# Nanobody variants against a Burkholderia RusA family nuclease

The target was a RusA family crossover junction endodeoxyribonuclease from the Burkholderia cepacia complex. Its site combined a largely nonpolar helical surface with a neighbouring strand and loops.

Target sequence: VTTYTPEKTERYENLVKLAARAAMRSTEPYAGPIRLIVHIGVPIPTSWSQRRQREAAAGAIGATKKPDADNVVKALKDGMNGVVYVDDGQVVDLWVSKRYARTPGVRIEAIELNLKSA

Starting nanobody: QVQLQESGGGLVQAGGSLRLSCAASERISSFNIFGWYRQAPGKEREFVATIPSSGSTDRADSVKGRFTISRDNAKNTVYLQMNSLKPEDTAVYYCAAARFGRGIIENYWGQGTQVTVSS

Co-folded model of the target and the binder:
Amino acid sequence: VTTYTPEKTERYENLVKLAARAAMRSTEPYAGPIRLIVHIGVPIPTSWSQRRQREAAAGAIGATKKPDADNVVKALKDGMNGVVYVDDGQVVDLWVSKRYARTPGVRIEAIELNLKSA
Amino acid sequence: QVQLQESGGGLVQAGGSLRLSCAASERISSFNIFGWYRQAPGKEREFVATIPSSGSTDRADSVKGRFTISRDNAKNTVYLQMNSLKPEDTAVYYCAAARFGRGIIENYWGQGTQVTVSS
Repeated sequence: VTTYTPEKTERYENLVKLAARAAMRSTEPYAGPIRLIVHIGVPIPTSWSQRRQREAAAGAIGATKKPDADNVVKALKDGMNGVVYVDDGQVVDLWVSKRYARTPGVRIEAIELNLKSA
Repeated sequence: QVQLQESGGGLVQAGGSLRLSCAASERISSFNIFGWYRQAPGKEREFVATIPSSGSTDRADSVKGRFTISRDNAKNTVYLQMNSLKPEDTAVYYCAAARFGRGIIENYWGQGTQVTVSS
């Protein structure tokens, strides 16, 4: 079991916070139950052969090294807290993938659900 | 698919200038913010400058007075003008773009361009 490091979490959180703050300046945070769908794209090592890079881009190689998907999601949720939604407890559905990608980054969909609050 | 491509890096003597460019595969006006980040060998990637669609730029303290981020919608390009370069500015420089709307947040990175500042 590998210990998660704060530096990797801060990198992803900083990017999300910067983007969310700039992007949400005039939009109210969601107040109700939320579904988050998170696609994490990690860079394909340039040291790999061209064949291995093509396999990674096609989804044939699992992105099993750090960062751990759950740690990335925690940082993303913390970065969106108070910006995209009021409290991360609003997240009642969470769907996550981590794949190699030619253009590294994250894509997050926050969908307010038509459900009653408790 | 969103693609970002940096260019304009190279070798320059201390005190010199370079201008980095970031070309996007989509209209740059479709993004809420662009930024420049850099990573020196053995160090973490660090913030350099951002330009949101509102136009109010921000820069790291270490580059204030020397670096300027700008954009040109007609050329669909974001720039980083780097003046008074120091050896400490040596790093791979990455363009980043983010947008959100209708519950979606997207954040993308380019592949980077090397800047080397020699004494």

All structures and outcomes here were predictions, with no affinity measurements behind them. Numbering runs sequentially along each chain, without an antibody scheme, and residues belong to the nanobody unless marked as the target's.

In the starting model, CDR3 ran alongside the target strand, with G103, I105 and N107 forming backbone hydrogen bonds to target A110, I108 and V106. Framework W109 extended this pairing to target P104, while I33, Y37 and F100 rested on the helix. Each candidate was made from, and compared with, the parent sequence, meaning the best design up to that point.

## 1. I33A/F34H/I105F

I33A/F34H/I105F left the ranking about level. In CDR1, A33 kept the contact with target L18, and H34 grazed target L15 where phenylalanine had lacked a steady partner. In CDR3, F105 traded target M80 for target V16, A19, L76 and I108. The pose shifted, bringing E44 into a salt bridge with target K8. Gains and losses may have cancelled, and no mutation was kept.

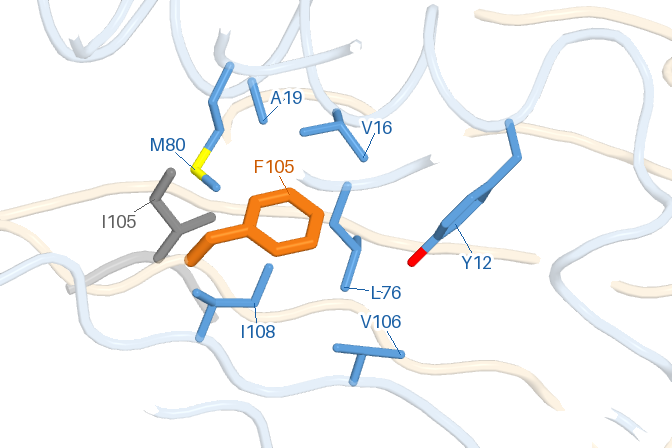
I105F near target V16, A19, L76 and I108, with the old side chain gray, the new one orange and target residues blue. Only one of the repeated predictions is pictured each time, with dashes for its possible hydrogen bonds; the text follows the consensus of the predictions, so the two can differ.

## 2. N32F/G103M/I105H

With N32F/G103M/I105H, predicted affinity fell sharply. N32 in CDR1 had brushed target A23, G103 had paired with the strand, and I105 had lain against target M80. The candidate could not be placed reliably. Added bulk at 32 or 103, or a polar ring among nonpolar residues at 105, could each have been responsible.

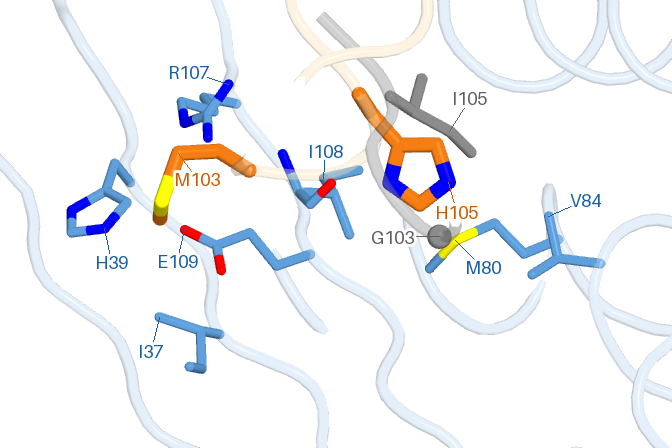
I105H and G103M, laid onto the parent's pose, near target M80, V84 and I108.

## 3. I105L

I105L ranked higher and became the parent sequence. Leucine preserved the backbone bond to target I108, while its side chain left target M80 for target V16 and I108. F100 also reached target A20, although I104 and E106 lost some packing along the strand. Leucine branches farther from the backbone than isoleucine, which probably suited the space between helix and strand.

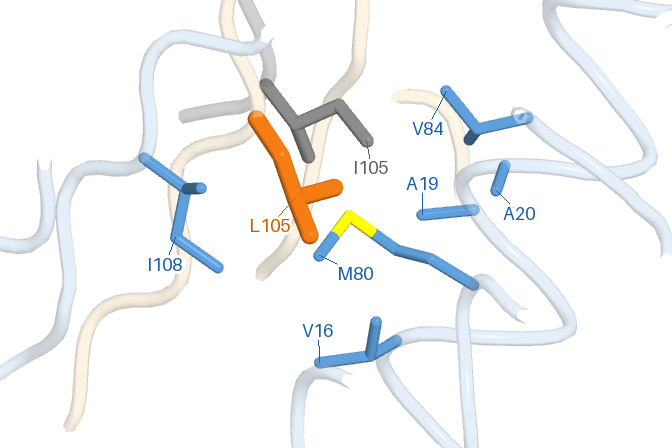
I105L among target V16, M80 and I108.

## 4. A96S/A97D/E106D

The modelled interface deteriorated badly with A96S/A97D/E106D, all in CDR3. Both alanines had lightly touched target L15, and E106 had skimmed target V106 and R107. No dependable pose emerged. Polarity and charge beside a leucine may have been costly, as may the shorter acid at 106, but these effects were not separated.

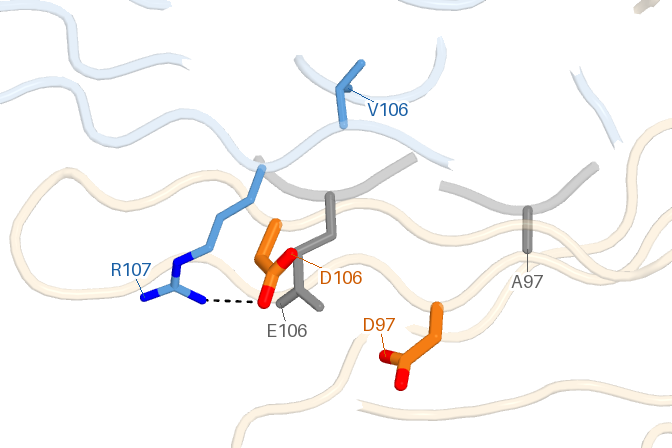
E106D and A97D, shown with target V106 and R107.

## 5. I33V

I33V made little difference to predicted affinity and was not carried forward. Valine covered target L15, L18 and A19 just as isoleucine had, and E106 regained its contact with target R107. The extra carbon of isoleucine seemed dispensable on this nonpolar helical face.

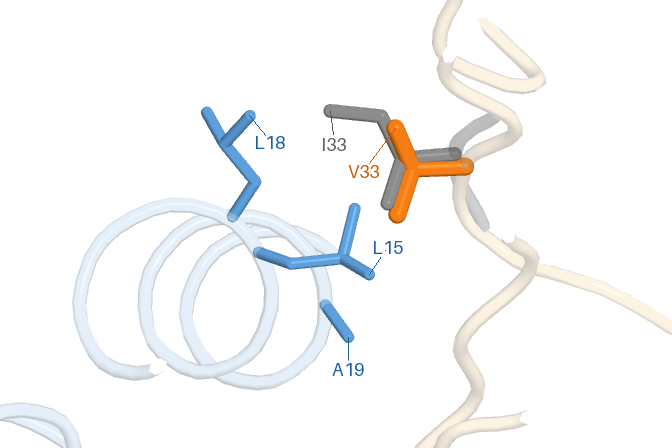
I33V facing target L15, L18 and A19.

## 6. I33Y/G103H/L105F

I33Y/G103H/L105F ranked far lower. Rings replaced I33 on the helix, G103 opposite target A110, and L105 between target V16 and I108, leaving the binding geometry uncertain. Since F105 had been accommodated in candidate 1, crowding at 33 or 103 seemed the likelier cause.

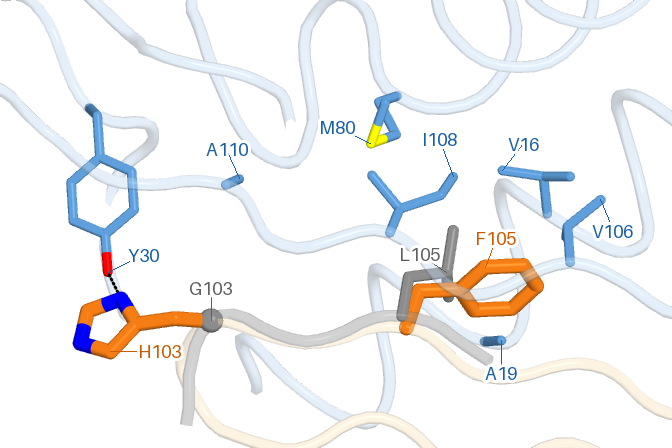
L105F and G103H near target V16, Y30, I108 and A110.

## 7. N32V

Predicted affinity fell steeply with N32V. Asparagine had rested against target A19, and the valine variant had no trustworthy pose. A nonpolar residue might be expected to suit an alanine neighbour, so that contact did not explain the loss. Asparagine may have supported a CDR1 shape that branched valine could not.

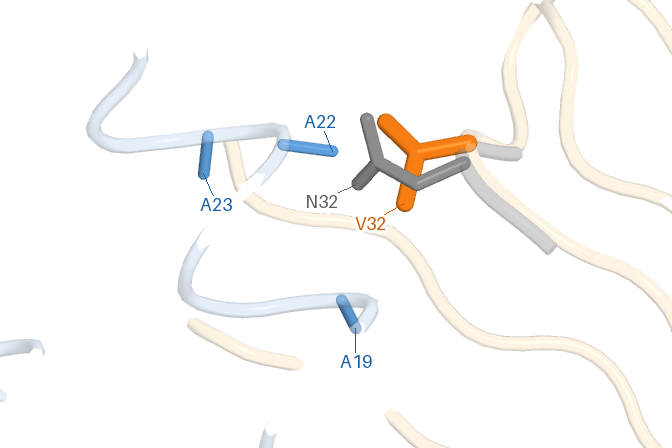
N32V beside target A19, A22 and A23.

## 8. Y108L

Y108L improved the modelled interface and joined I105L in the parent sequence. Both side chains at this CDR3 position leaned on target T103 in a loop. The gains appeared next door, where E106 met target R107 and N107 met target V16, suggesting that leucine let the paired segment settle more closely.

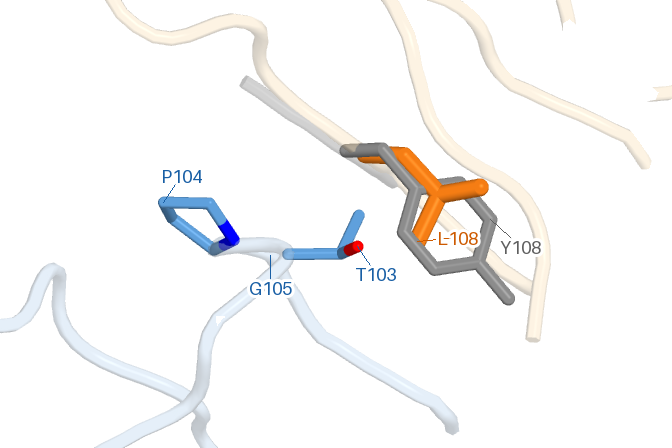
Y108L next to target T103, P104 and G105.

## 9. I33M

The I33M candidate ranked much lower. Isoleucine had sat across target L15, L18 and A19, whereas methionine yielded no convincing placement. Both are nonpolar and the smaller valine had been tolerated, so greater length or flexibility was the probable difficulty.

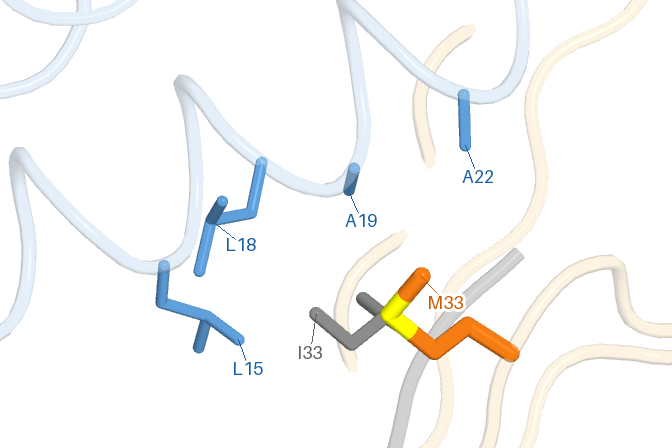
I33M with target L15, L18, A19 and A22.

## 10. A96Q

A96Q caused a large fall in predicted affinity. Alanine, at the base of CDR3, had only just reached target L15, and the new contacts could not be read with confidence. A long polar side chain may have lacked room there or disturbed the loop.

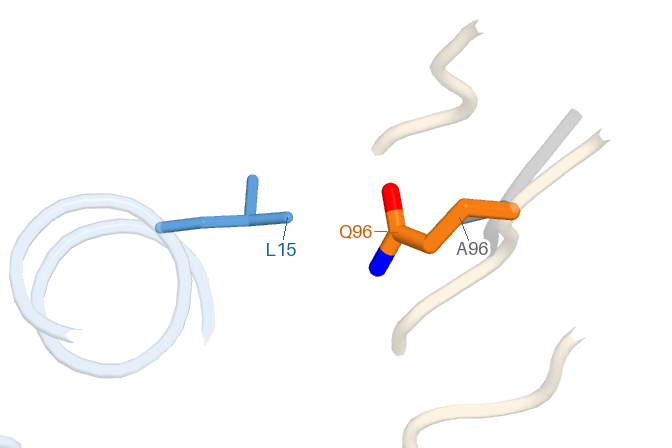
A96Q beside target L15.

## 11. E106Y

The modelled interface deteriorated severely after E106Y. Glutamate had lain along target R107 and formed a salt bridge with it. Neutral tyrosine cannot supply that charge pairing, which, together with its bulk, may explain why no reliable pose was found.

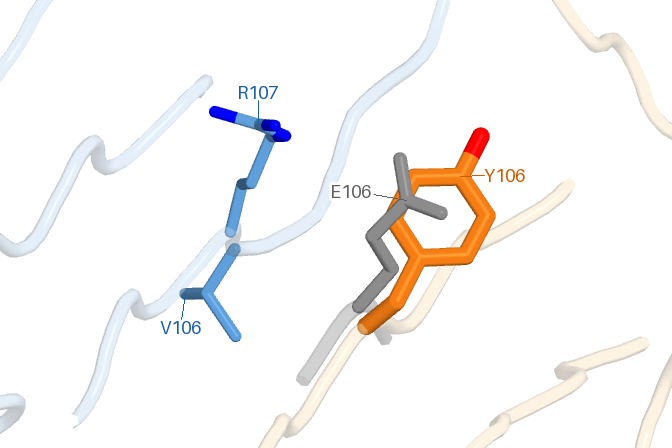
E106Y, laid onto the parent's pose, with target V106 and R107.

## 12. A98V/N107L/L108Y

A98V/N107L/L108Y ranked lower. Within CDR3, residue 98 moved from target L15 to target A19, while residue 107 moved from target V16 to target L15 and kept its backbone bond. Y108 still touched target T103. The pose shifted, adding some packing but separating N32 from target A19, I33 from target L15 and F100 from target A20. The changes at 98 and 107 may have displaced the nanobody along the helix, though undoing Y108L could also have contributed.

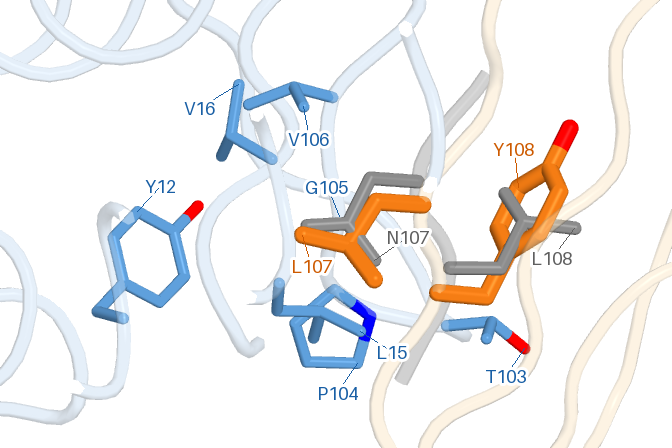
N107L and L108Y near target L15, V16, T103 and V106.

## 13. L108D

Predicted affinity fell a long way with L108D. Leucine and tyrosine had both covered target T103, but aspartate left the nanobody without a credible placement. A short charged side chain offers little nonpolar surface and was probably costly to shield from water here.

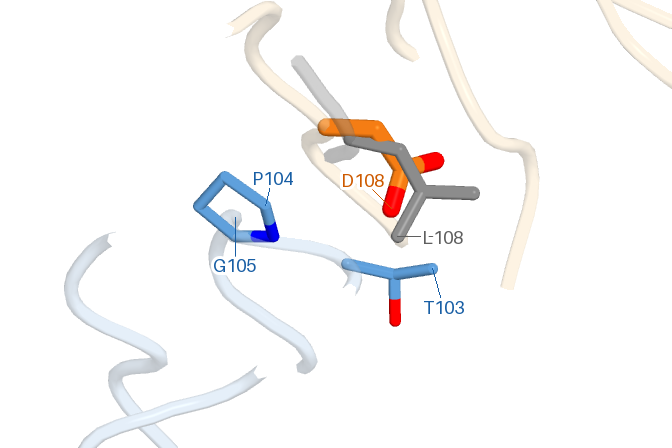
L108D by target T103, P104 and G105.

## 14. R102G/L105F/L108Y

With R102G/L105F/L108Y, predicted affinity rose, and this candidate became the parent sequence. F105 retained target V16 and I108 and added target A19 and V106, spanning helix and strand more broadly. Neither arginine nor glycine at CDR3 position 102 had a steady target partner, and Y108 stayed on target T103.

N107 lost target V16, but the framework gained contacts: Y37 met target T9, Q39 hydrogen-bonded to the backbone of target T3, and E44 to target T5. Fuller packing by the ring and a more pliable loop were both plausible causes, and neither was tested alone.

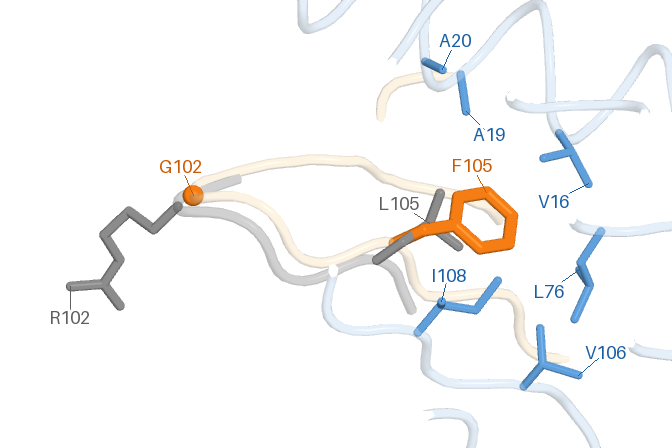
L105F and R102G, shown with target V16, A19, V106 and I108.

## 15. N32S/G103Y/F105W

N32S/G103Y/F105W ranked far below the parent sequence. N32 had touched target A19 and A22, G103 had paired with target A110, and F105 had bridged helix and strand. The resulting pose was too uncertain to interpret. Tyrosine or tryptophan may have been too large, or serine may have failed to hold CDR1 in shape.

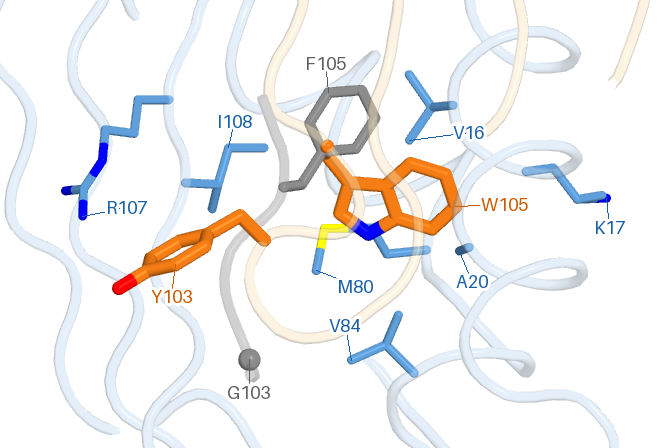
F105W and G103Y, laid onto the parent's pose, near target V16, A20, M80 and I108.

## 16. N107T

N107T made the modelled interface deteriorate sharply. Besides pairing with the backbone of target V106, asparagine had rested on target Y12 and hydrogen-bonded to it. Threonine gave no dependable pose. Its shorter, branched side chain probably could not reproduce the reach and geometry of the amide.

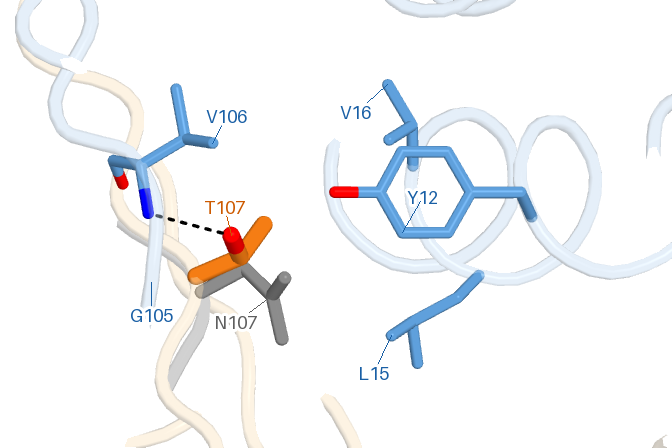
N107T near target Y12, L15 and V106.

## 17. N107D

Predicted affinity fell with N107D. Aspartate, close to asparagine in shape, kept the bonds to target Y12 and V106 and added hydrogen bonds to target Y4 and the backbone of target V106. Farther away, however, V2, Q39 and E44 lost their bonds to target T103, T3 and T5. Those losses, or the cost of burying a charge, may have outweighed the local gains.

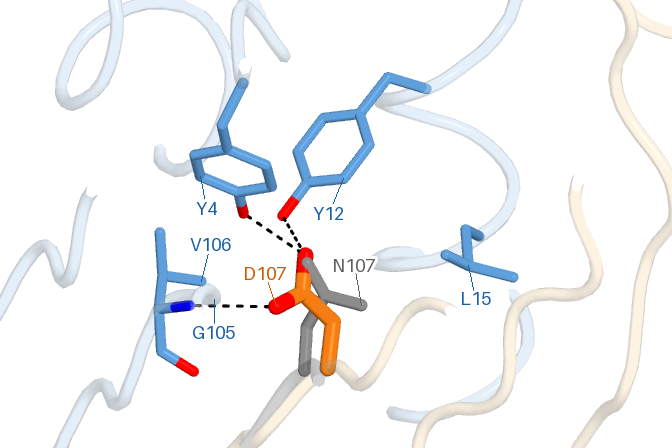
N107D among target Y4, Y12 and V106.

## 18. A96F

A96F ranked much lower. Phenylalanine pressed against target L15, which alanine had merely grazed, but A98 lost its own contact with that leucine. This exchange hardly explained so large a drop. Taken with A96Q, it suggested little room at 96 for a large side chain of either polarity.

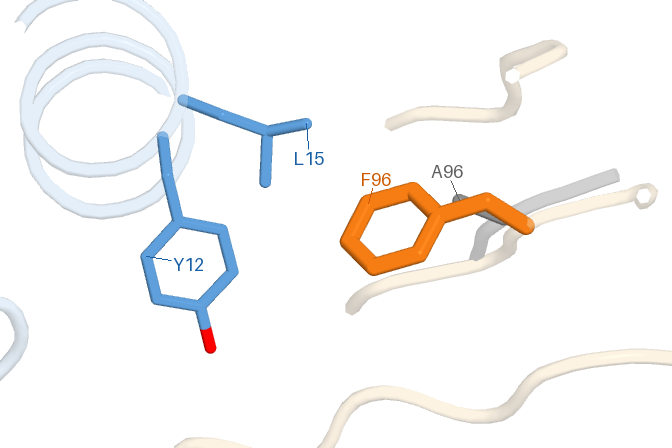
A96F next to target Y12 and L15.

## 19. F100R/I104V/N107L

F100R/I104V/N107L brought a steep fall in predicted affinity. F100 had covered the nonpolar target residues A20, A23 and V84. Of these, arginine kept only target A23, bonding to its backbone, and it came near the like charge of target R25. V104 preserved the contacts with target R107 and E109, while L107 touched target Y12 without the hydrogen bond. The pose shifted and CDR1 lost some helix contacts. The mutations at 100 and 107 were the likelier causes, though their shares were unknown.

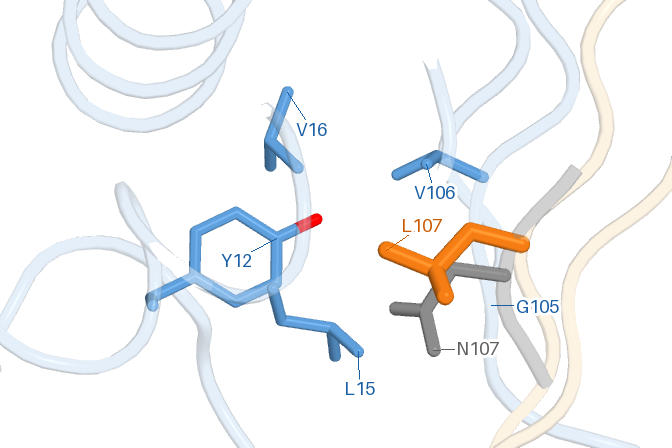
N107L among target Y12, L15 and V106.

## The best design and what the target favored

Candidate 14 was the best overall. It ranked far higher than the start, and its interface was predicted with moderate confidence. Because position 108 had returned to tyrosine, its net mutations were R102G/I105F.

Final sequence: QVQLQESGGGLVQAGGSLRLSCAASERISSFNIFGWYRQAPGKEREFVATIPSSGSTDRADSVKGRFTISRDNAKNTVYLQMNSLKPEDTAVYYCAAARFGGGIFENYWGQGTQVTVSS

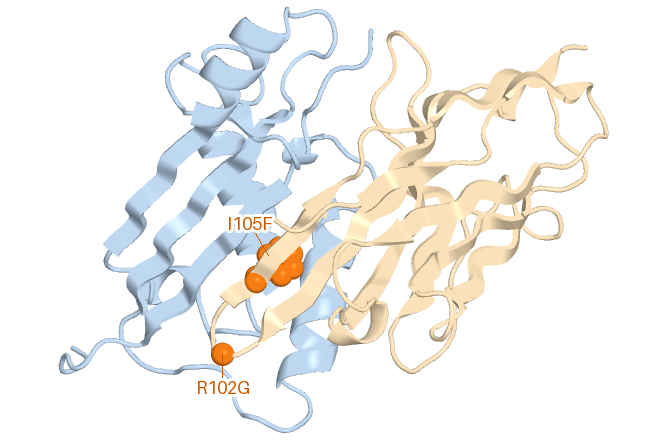
The final complex, with the target pale blue, the nanobody pale orange and side chains that differ from the start as orange spheres.

The predictions favored a binder that paired its backbone with the target strand and adjoining loop through positions 103, 105, 107 and 109, while laying nonpolar side chains on the helix. At 105, leucine outranked isoleucine, and phenylalanine bridged helix and strand in the best design, although its outcome varied with the accompanying mutations. Position 107 did best as asparagine, bonded to target Y12, with even aspartate ranking lower. The models also favored glutamate at 106 beside target R107 and leucine or tyrosine at 108 over target T103.

On the helix, they favored asparagine at 32, isoleucine or valine at 33 and alanine at 96. Alanine at 97 and 98, phenylalanine at 100 and glycine at 102 and 103 were supported only by combined mutations. The clearest things to avoid, by these predictions, were large side chains at 96, methionine at 33, valine at 32, tyrosine at 106, threonine at 107 and aspartate at 108.